# Substitutions in a nanobody against the high affinity nerve growth factor receptor

The target is the high affinity nerve growth factor receptor from Araneoidea, or possibly one domain of it.

Target sequence: MLPIRWMAPESITYGKFSLESDVWAYGVVLWEIFTLGKQPYYGHSNDEVVKLILQGILLSPPENSPPFICALMAGCWKTEVKDRFTFPEVYDMISPHIPDSRLVATPSQEDSDLRMDNENYLLPTGVTVLT

Starting nanobody, numbered sequentially along the chain: QVQLQESGGGLVQAGGSLRLSCAASGSISSNYAMTWYRQAPGKQREWVATMTSSGKINYASSVEGRFTLSRDNAKNTVYLQMNSLKPEDTAVYYCNLRQGDRSYWGQGTQVTVSS

Predicted starting complex, target first:
């Protein structure tokens, strides 16, 4: 059973599985996260999904997705591999939104205590995340 | 270590332009990513634009077509050219630089757009 709904166009057409097709699949997983677990292409048969993917008809980012998430999905779902995001580029898009990747980043120790703030994963003065 | 200093903020009338600079000093590699954020009083911080380490540029839809990122590698400086400014663009603008596992933040520069 092939995971058609997560497959890049080149995987469907030529059976090619690569880092580039993994980026496409990552985009679909990201879509599932921001839809809280909806099935990709819900209401379509597998045969219909193959046609949609090969025609360049993409999943829509969920309503109220953060703008950088919308940009990530669009970059992951480029039909041409040369135009598609690489995983280093995906990481570059995501990492500034992670509040503190270690204890190294913040010059202020103000948040040394137990302050947690969900959107401040994006702020320099946000919570210090223990990692 | 890397330190960032934003500059170029100020007061401008709607429809005007500003250019923000994020100057990096210290141990800078040639492979860094740079992101601009903004935060208005009482609101959540908003992603504005990112230049990836490979040089790809992405913008939030709210600023696309009006804002332009560019980089001067000789000066280790990234610029945010902001045109057709609206009162909704009023915020403190922060830059973030990432290289390797390390992330660095500036202190921010105020942009105020009067109607």
């Amino acid at each position: 059973m092939l995971p058609i709904r997560w497959m890049a166009p080149e995987s469907i057409t030529y059976g090619k599985f690569s880092l580039e097709s993994d980026v496409w699949a990552y985009g679909v997983v990201l879509w599932e996260i921001f839809t809280l677990g909806k099935q990709p292409y819900y209401g379509h048969s597998n045969d219909e999904v193959v046609k949609l993917i090969l025609q360049g008809i993409l999943l829509s980012p969920p309503e109220n997705s953060p703008p950088f998430i919308c940009a990530l999905m669009a970059g992951c779902w480029k039909t041409e591999v040369k135009d598609r995001f690489t995983f280093p580029e995906v990481y570059d898009m995501i990492s500034p939104h992670i509040p503190d990747s270690r204890l190294v980043a913040t010059p202020s120790q103000e948040d040394s205590d137990l302050r947690m703030d969900n959107e401040n994963y994006l702020l320099p003065t946000g919570v210090t995340v223990l990692t | 270590q890397v330190q960032l200093q934003e500059s170029g903020g100020g007061l401008v009338q709607a429809g005007g332009s500003l250019r923000l600079s994020c100057a990096a000093s210290g141990s800078i590699s040639s492979n860094y990513a740079m992101t601009w954020y903004r935060q208005a009083p009482g609101k959540q911080r908003e992603w504005v634009a990112t230049m990836t380490s490979s040089g790809k540029i992405n913008y939030a839809s709210s600023v696309e077509g009006r804002f332009t990122l560019s980089r001067d590698n000789a000066k280790n400086t990234v610029y945010l050219q902001m045109n057709s400014l609206k009162p909704e663009d009023t915020a403190v603008y922060y830059c973030n630089l990432r290289q390797g596992d390390r992330s660095y933040w500036g202190q921010g520069t105020q942009v105020t757009v009067s109607s």

All structures here are computed, and whether a substitution strengthens, weakens or maintains binding is likewise predicted, not measured.

1. T50L, in the binder's CDR2, is predicted to be harmful relative to the starting design, which serves as the baseline. A small hydroxyl-bearing side chain gives way to a larger, purely hydrophobic one. Neither sequence settles into a reliable position on the target, so the loss cannot be traced to a contact.

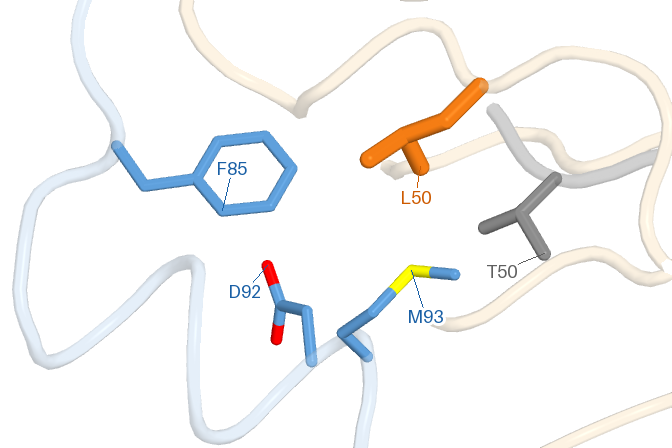
T50L with target Phe85, Asp92 and Met93; in the close-ups the old side chain is gray, the new one orange and the target's residues blue. Only one of the repeated predictions is pictured each time, with dashes for its possible hydrogen bonds; a bond that most other predictions lack is treated as absent in the text.

2. The CDR3 substitution R102L is predicted to be harmful. Leucine removes the binder's positive charge at this position, along with arginine's capacity to donate hydrogen bonds. The binding mode is uncertain before and after, and no partner for either side chain can be named.

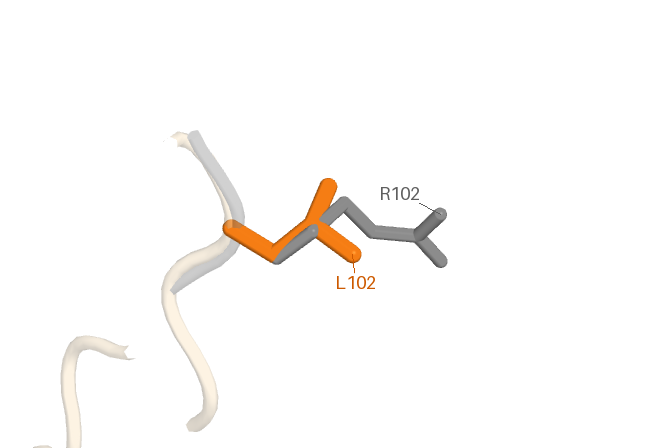
R102L, with the old binder laid onto the new pose and no target residue near enough to draw.

3. R102K is predicted to be harmless, performing about as well as the baseline, which stays in place. Lysine preserves the charge and flexibility that leucine gives up. These properties may matter here, although the pose remains too uncertain to show why.

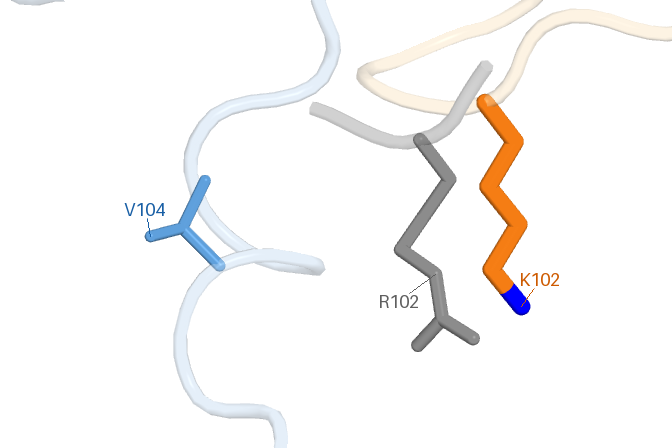
R102K with target Val104.

4. In CDR2, S53V is predicted to be harmful. Valine replaces the hydroxyl of binder Ser53 with branched hydrocarbon, which cannot hydrogen-bond and restricts the backbone more. Either difference could contribute, but there is no dependable complex in which to tell them apart.

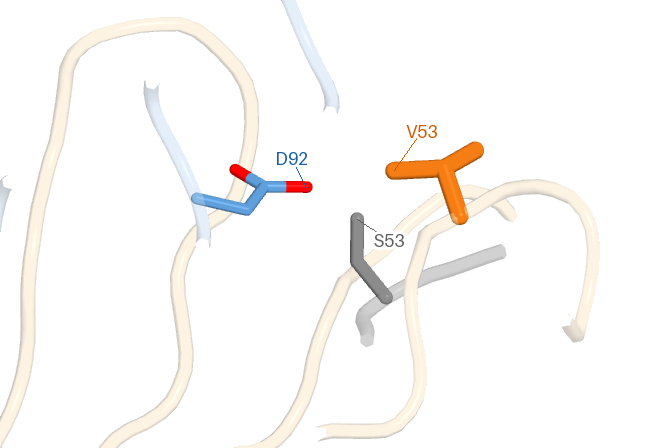
S53V with target Asp92.

5. T35G, which deletes a side chain in the binder's CDR1, is predicted to be harmful. Glycine offers less surface for packing and more backbone freedom than threonine. With both poses unresolved, contacts do not explain the result.

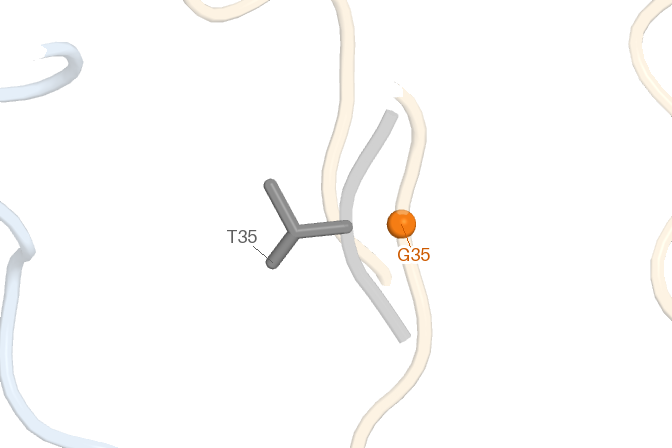
T35G, with the old binder laid onto the new pose and no target residue within drawing range.

6. The effect of T52I, in CDR2, is predicted to be harmful. Isoleucine keeps the branched shape of binder Thr52 but is larger and lacks its hydroxyl. Added bulk or lost polarity may be responsible; neither design docks clearly enough to say.

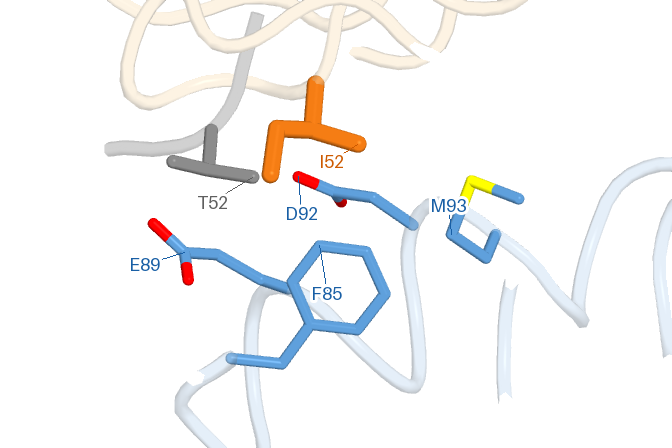
T52I with target Phe85, Glu89, Asp92 and Met93.

7. R102Y is predicted to be harmful, and the starting design remains the baseline. Again no trustworthy pose emerges. Of the replacements for binder Arg102, both uncharged ones do worse while lysine holds level, which suggests a preference for a flexible, positively charged side chain.

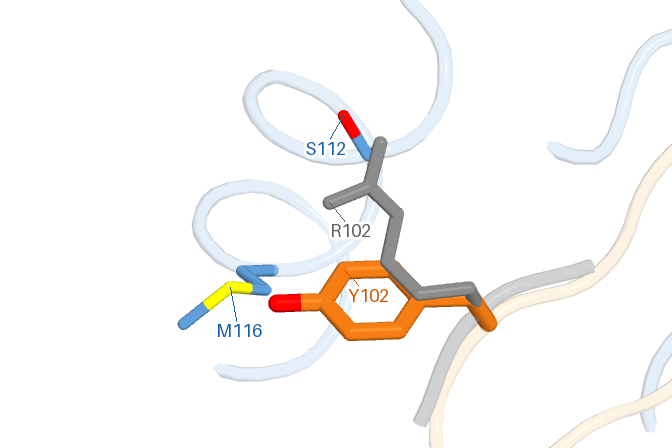
R102Y with target Ser112 and Met116, the old binder laid onto the new pose.

8. K56R, in CDR2, is predicted to be helpful and becomes the baseline. Where the lysine version has no reliable pose, the binder now takes a defined position. Its Arg56 hydrogen-bonds to the backbone of target Asp83 and Arg84, lies against Phe85 and Glu89, and forms a salt bridge with Glu89. Lysine carries the same charge, so the advantage probably comes from arginine's flat guanidinium group, which can donate hydrogen bonds in several directions at once.

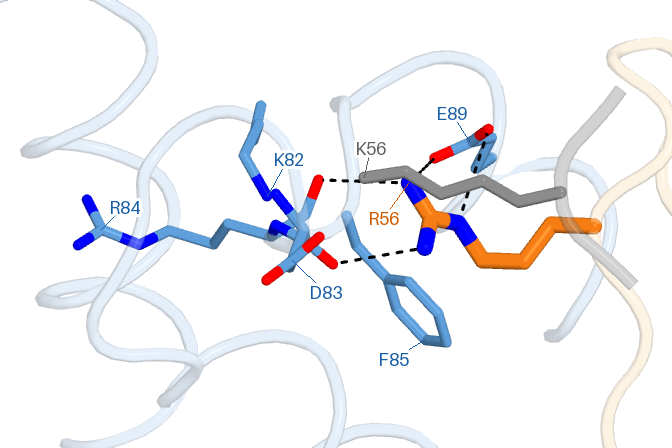
K56R with target Lys82, Asp83, Arg84, Phe85 and Glu89.

9. Against this baseline, R98L in CDR3 is predicted to be harmful. Binder Arg98 rests on target Tyr91 and Ser95 and hydrogen-bonds to both. Leucine is shorter and has no side-chain donors, and the variant no longer docks convincingly. Those polar contacts therefore appear to help hold the binder in place, and Arg98 is kept.

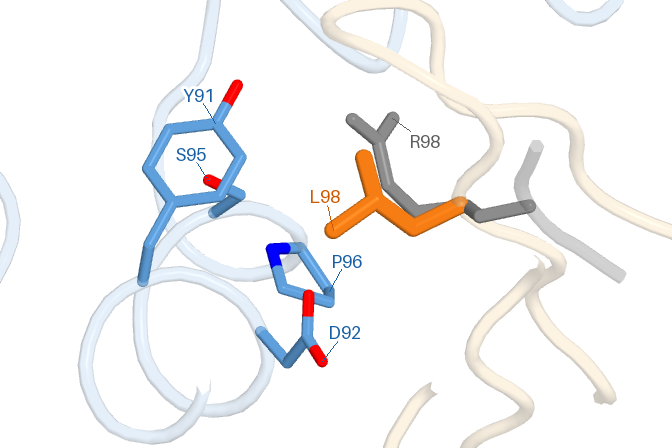
R98L with target Tyr91, Asp92, Ser95 and Pro96.

10. R56I is predicted to be severely harmful. Isoleucine can reproduce neither the hydrogen bonds from binder Arg56 to the backbone of target Asp83 and Arg84 nor the salt bridge with Glu89, and the defined pose disappears. A hydrophobic side chain seems a poor match for this largely polar site, despite the neighboring target Phe85.

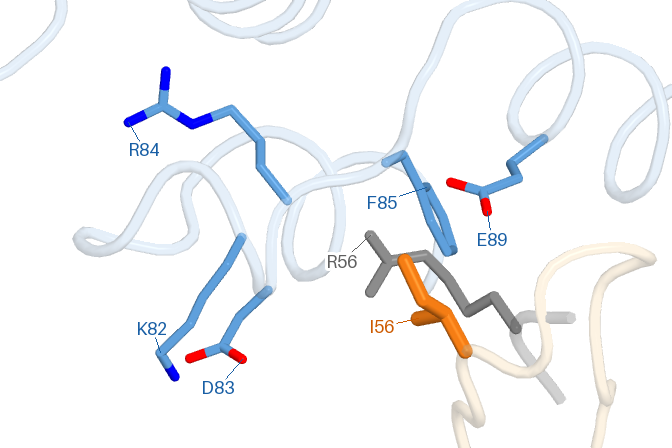
R56I with target Lys82, Asp83, Arg84, Phe85 and Glu89.

11. The CDR1 substitution M34T is predicted to be helpful, and it joins K56R in the baseline. Neither methionine nor threonine at binder position 34 touches the target consistently, yet the pose shifts. This position usually points into a nanobody's core, so the smaller side chain may alter how the loop sits, but direct contacts do not account for the gain.

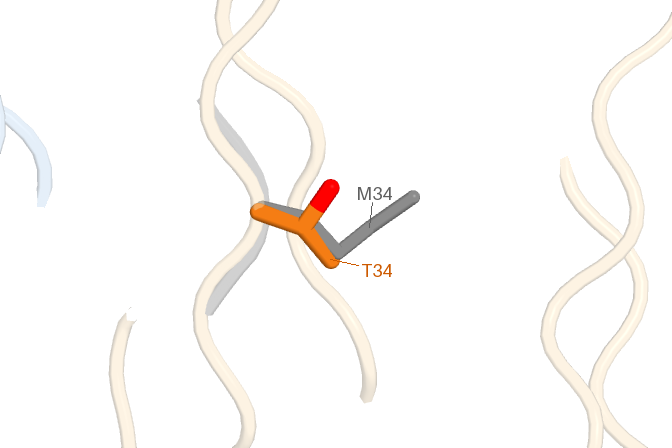
M34T, with the old binder laid onto the new pose and no target residue close enough to show.

12. D101G, in CDR3, is predicted to be helpful and is carried forward. Binder Asp101 only grazes target Tyr91, and the glycine makes similarly faint contact with target Tyr91 and Leu103. The larger changes occur nearby as the pose shifts. Binder Arg98 gains packing against target Pro96 and a salt bridge with target Asp100, while binder Ser103 gains a backbone hydrogen bond to that same aspartate. Removing a negative charge may ease the approach to target Asp100, and glycine's flexibility may let the loop adjust; this variant does not separate the two effects.

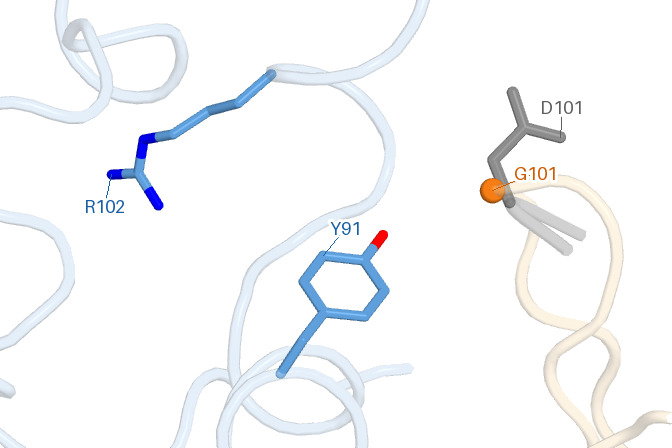
D101G with target Tyr91 and Arg102.

13. A33P, in CDR1, is predicted to be helpful and enters the baseline. Binder Ala33 sits against target Asp92, and proline does the same, so the gain involves no new partner. The proline ring may stiffen the loop in a suitable conformation or fit the existing contact more closely.

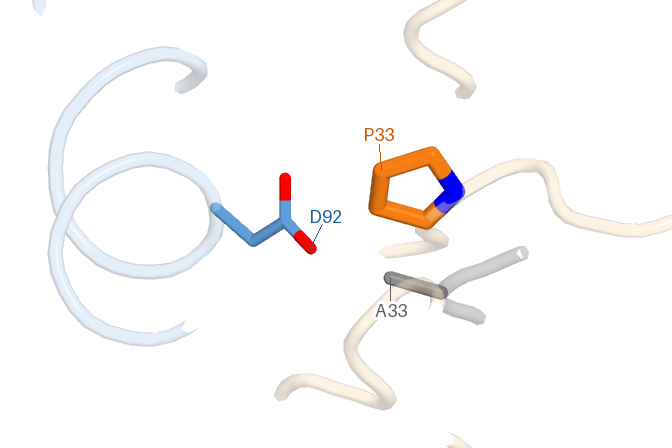
A33P with target Asp92.

14. N58V is predicted to be helpful, and the baseline takes up this CDR2 substitution too. Asparagine and valine at binder position 58 both pack against target Phe85 and Met93. These partners are nonpolar, so valine plausibly suits them better: it offers a similar size without the cost of shielding a polar amide from water.

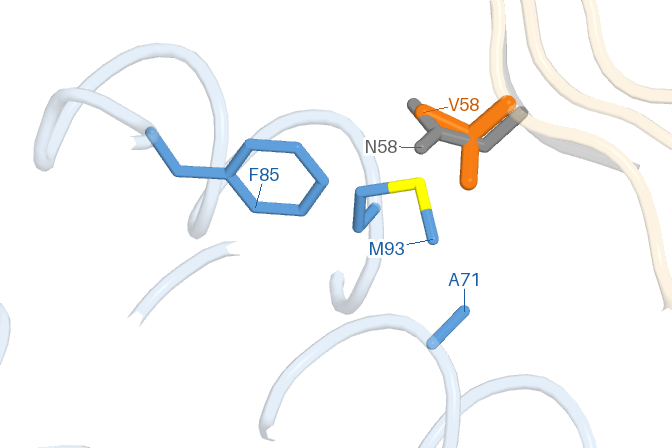
N58V with target Ala71, Phe85 and Met93.

15. R56Y is predicted to be strongly harmful, and arginine stays. Tyrosine at binder position 56 retains the hydrogen bond to the backbone of target Asp83 and the packing against Phe85 and Glu89. It loses the bond to the Arg84 backbone and the salt bridge with Glu89. The pose also shifts, and binder Ser54 no longer packs against target Glu89. Taken with the lysine and isoleucine results, this suggests that the site needs positive charge and multiple hydrogen bonds together.

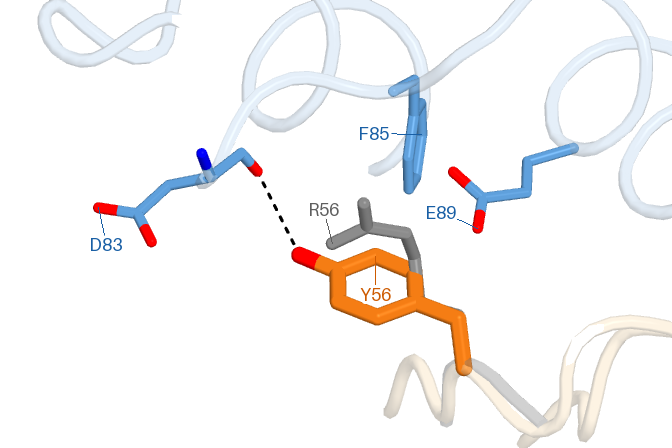
R56Y with target Asp83, Phe85 and Glu89, the old binder laid onto the new pose.

16. P33M is predicted to be very harmful, so the baseline keeps proline. Binder Pro33 lies against target Asp92, whereas methionine contacts target Met93 instead, and the binder adopts a different pose. Since alanine and proline both sit against Asp92, the long, flexible methionine is probably too large for that arrangement.

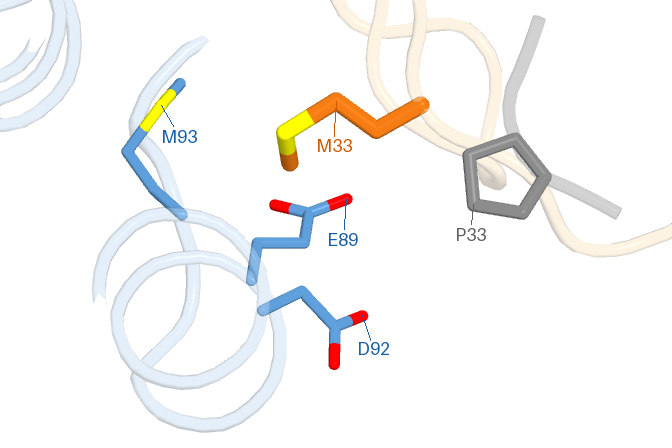
P33M with target Glu89, Asp92 and Met93.

The best design overall is variant 14, which combines A33P+M34T+K56R+N58V+D101G. It is predicted to bind far better than the starting nanobody, and its interface is modelled with confidence.

Final sequence: QVQLQESGGGLVQAGGSLRLSCAASGSISSNYPTTWYRQAPGKQREWVATMTSSGRIVYASSVEGRFTLSRDNAKNTVYLQMNSLKPEDTAVYYCNLRQGGRSYWGQGTQVTVSS

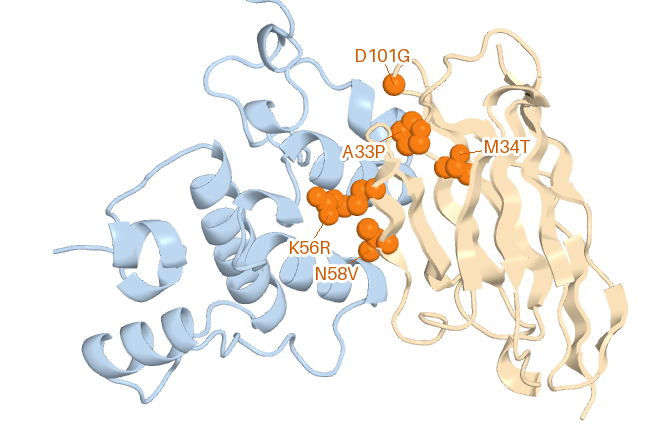
The whole final complex, with the target pale blue, the binder pale orange and the side chains that differ from the start as orange spheres.

The predictions favor a binder that covers the target's helical surface from Glu89 to Asp100, with an arginine on either side. Binder Arg56 engages the backbone of target Asp83 and Arg84 and pairs with Glu89; lysine, isoleucine and tyrosine all do worse there. Binder Arg98 hydrogen-bonds to target Tyr91 and Ser95 and pairs with Asp100, and leucine is a poor substitute.

The target's nonpolar patch appears to want hydrophobic partners. Binder Val58 covers target Phe85 and Met93, and framework Trp47 lies against target Pro67, Phe68, Ala71, Met93 and His97. Framework Tyr37 packs against and hydrogen-bonds to target His97 and the backbone of Pro96, although neither framework position is varied here.

Small hydroxyl-bearing side chains fill much of the rest. Binder Ser53 and Ser54 hydrogen-bond to target Asp92 and Glu89, respectively, and binder Thr52 lies against both acids. Binder Thr50 meets target Met93, and binder Thr35 meets target Pro96. Larger hydrophobic residues at binder positions 50, 52 and 53 and glycine at 35 are disfavored, though these are tested only before a reliable pose exists. The same caution applies to the apparent preference for positive charge at binder position 102.

In the binder's loops, the predictions favor a compact proline at 33, threonine at 34 and glycine at 101, the last two probably acting indirectly. They argue against a long side chain at 33, an acidic one at 101, and above all the loss of Arg56.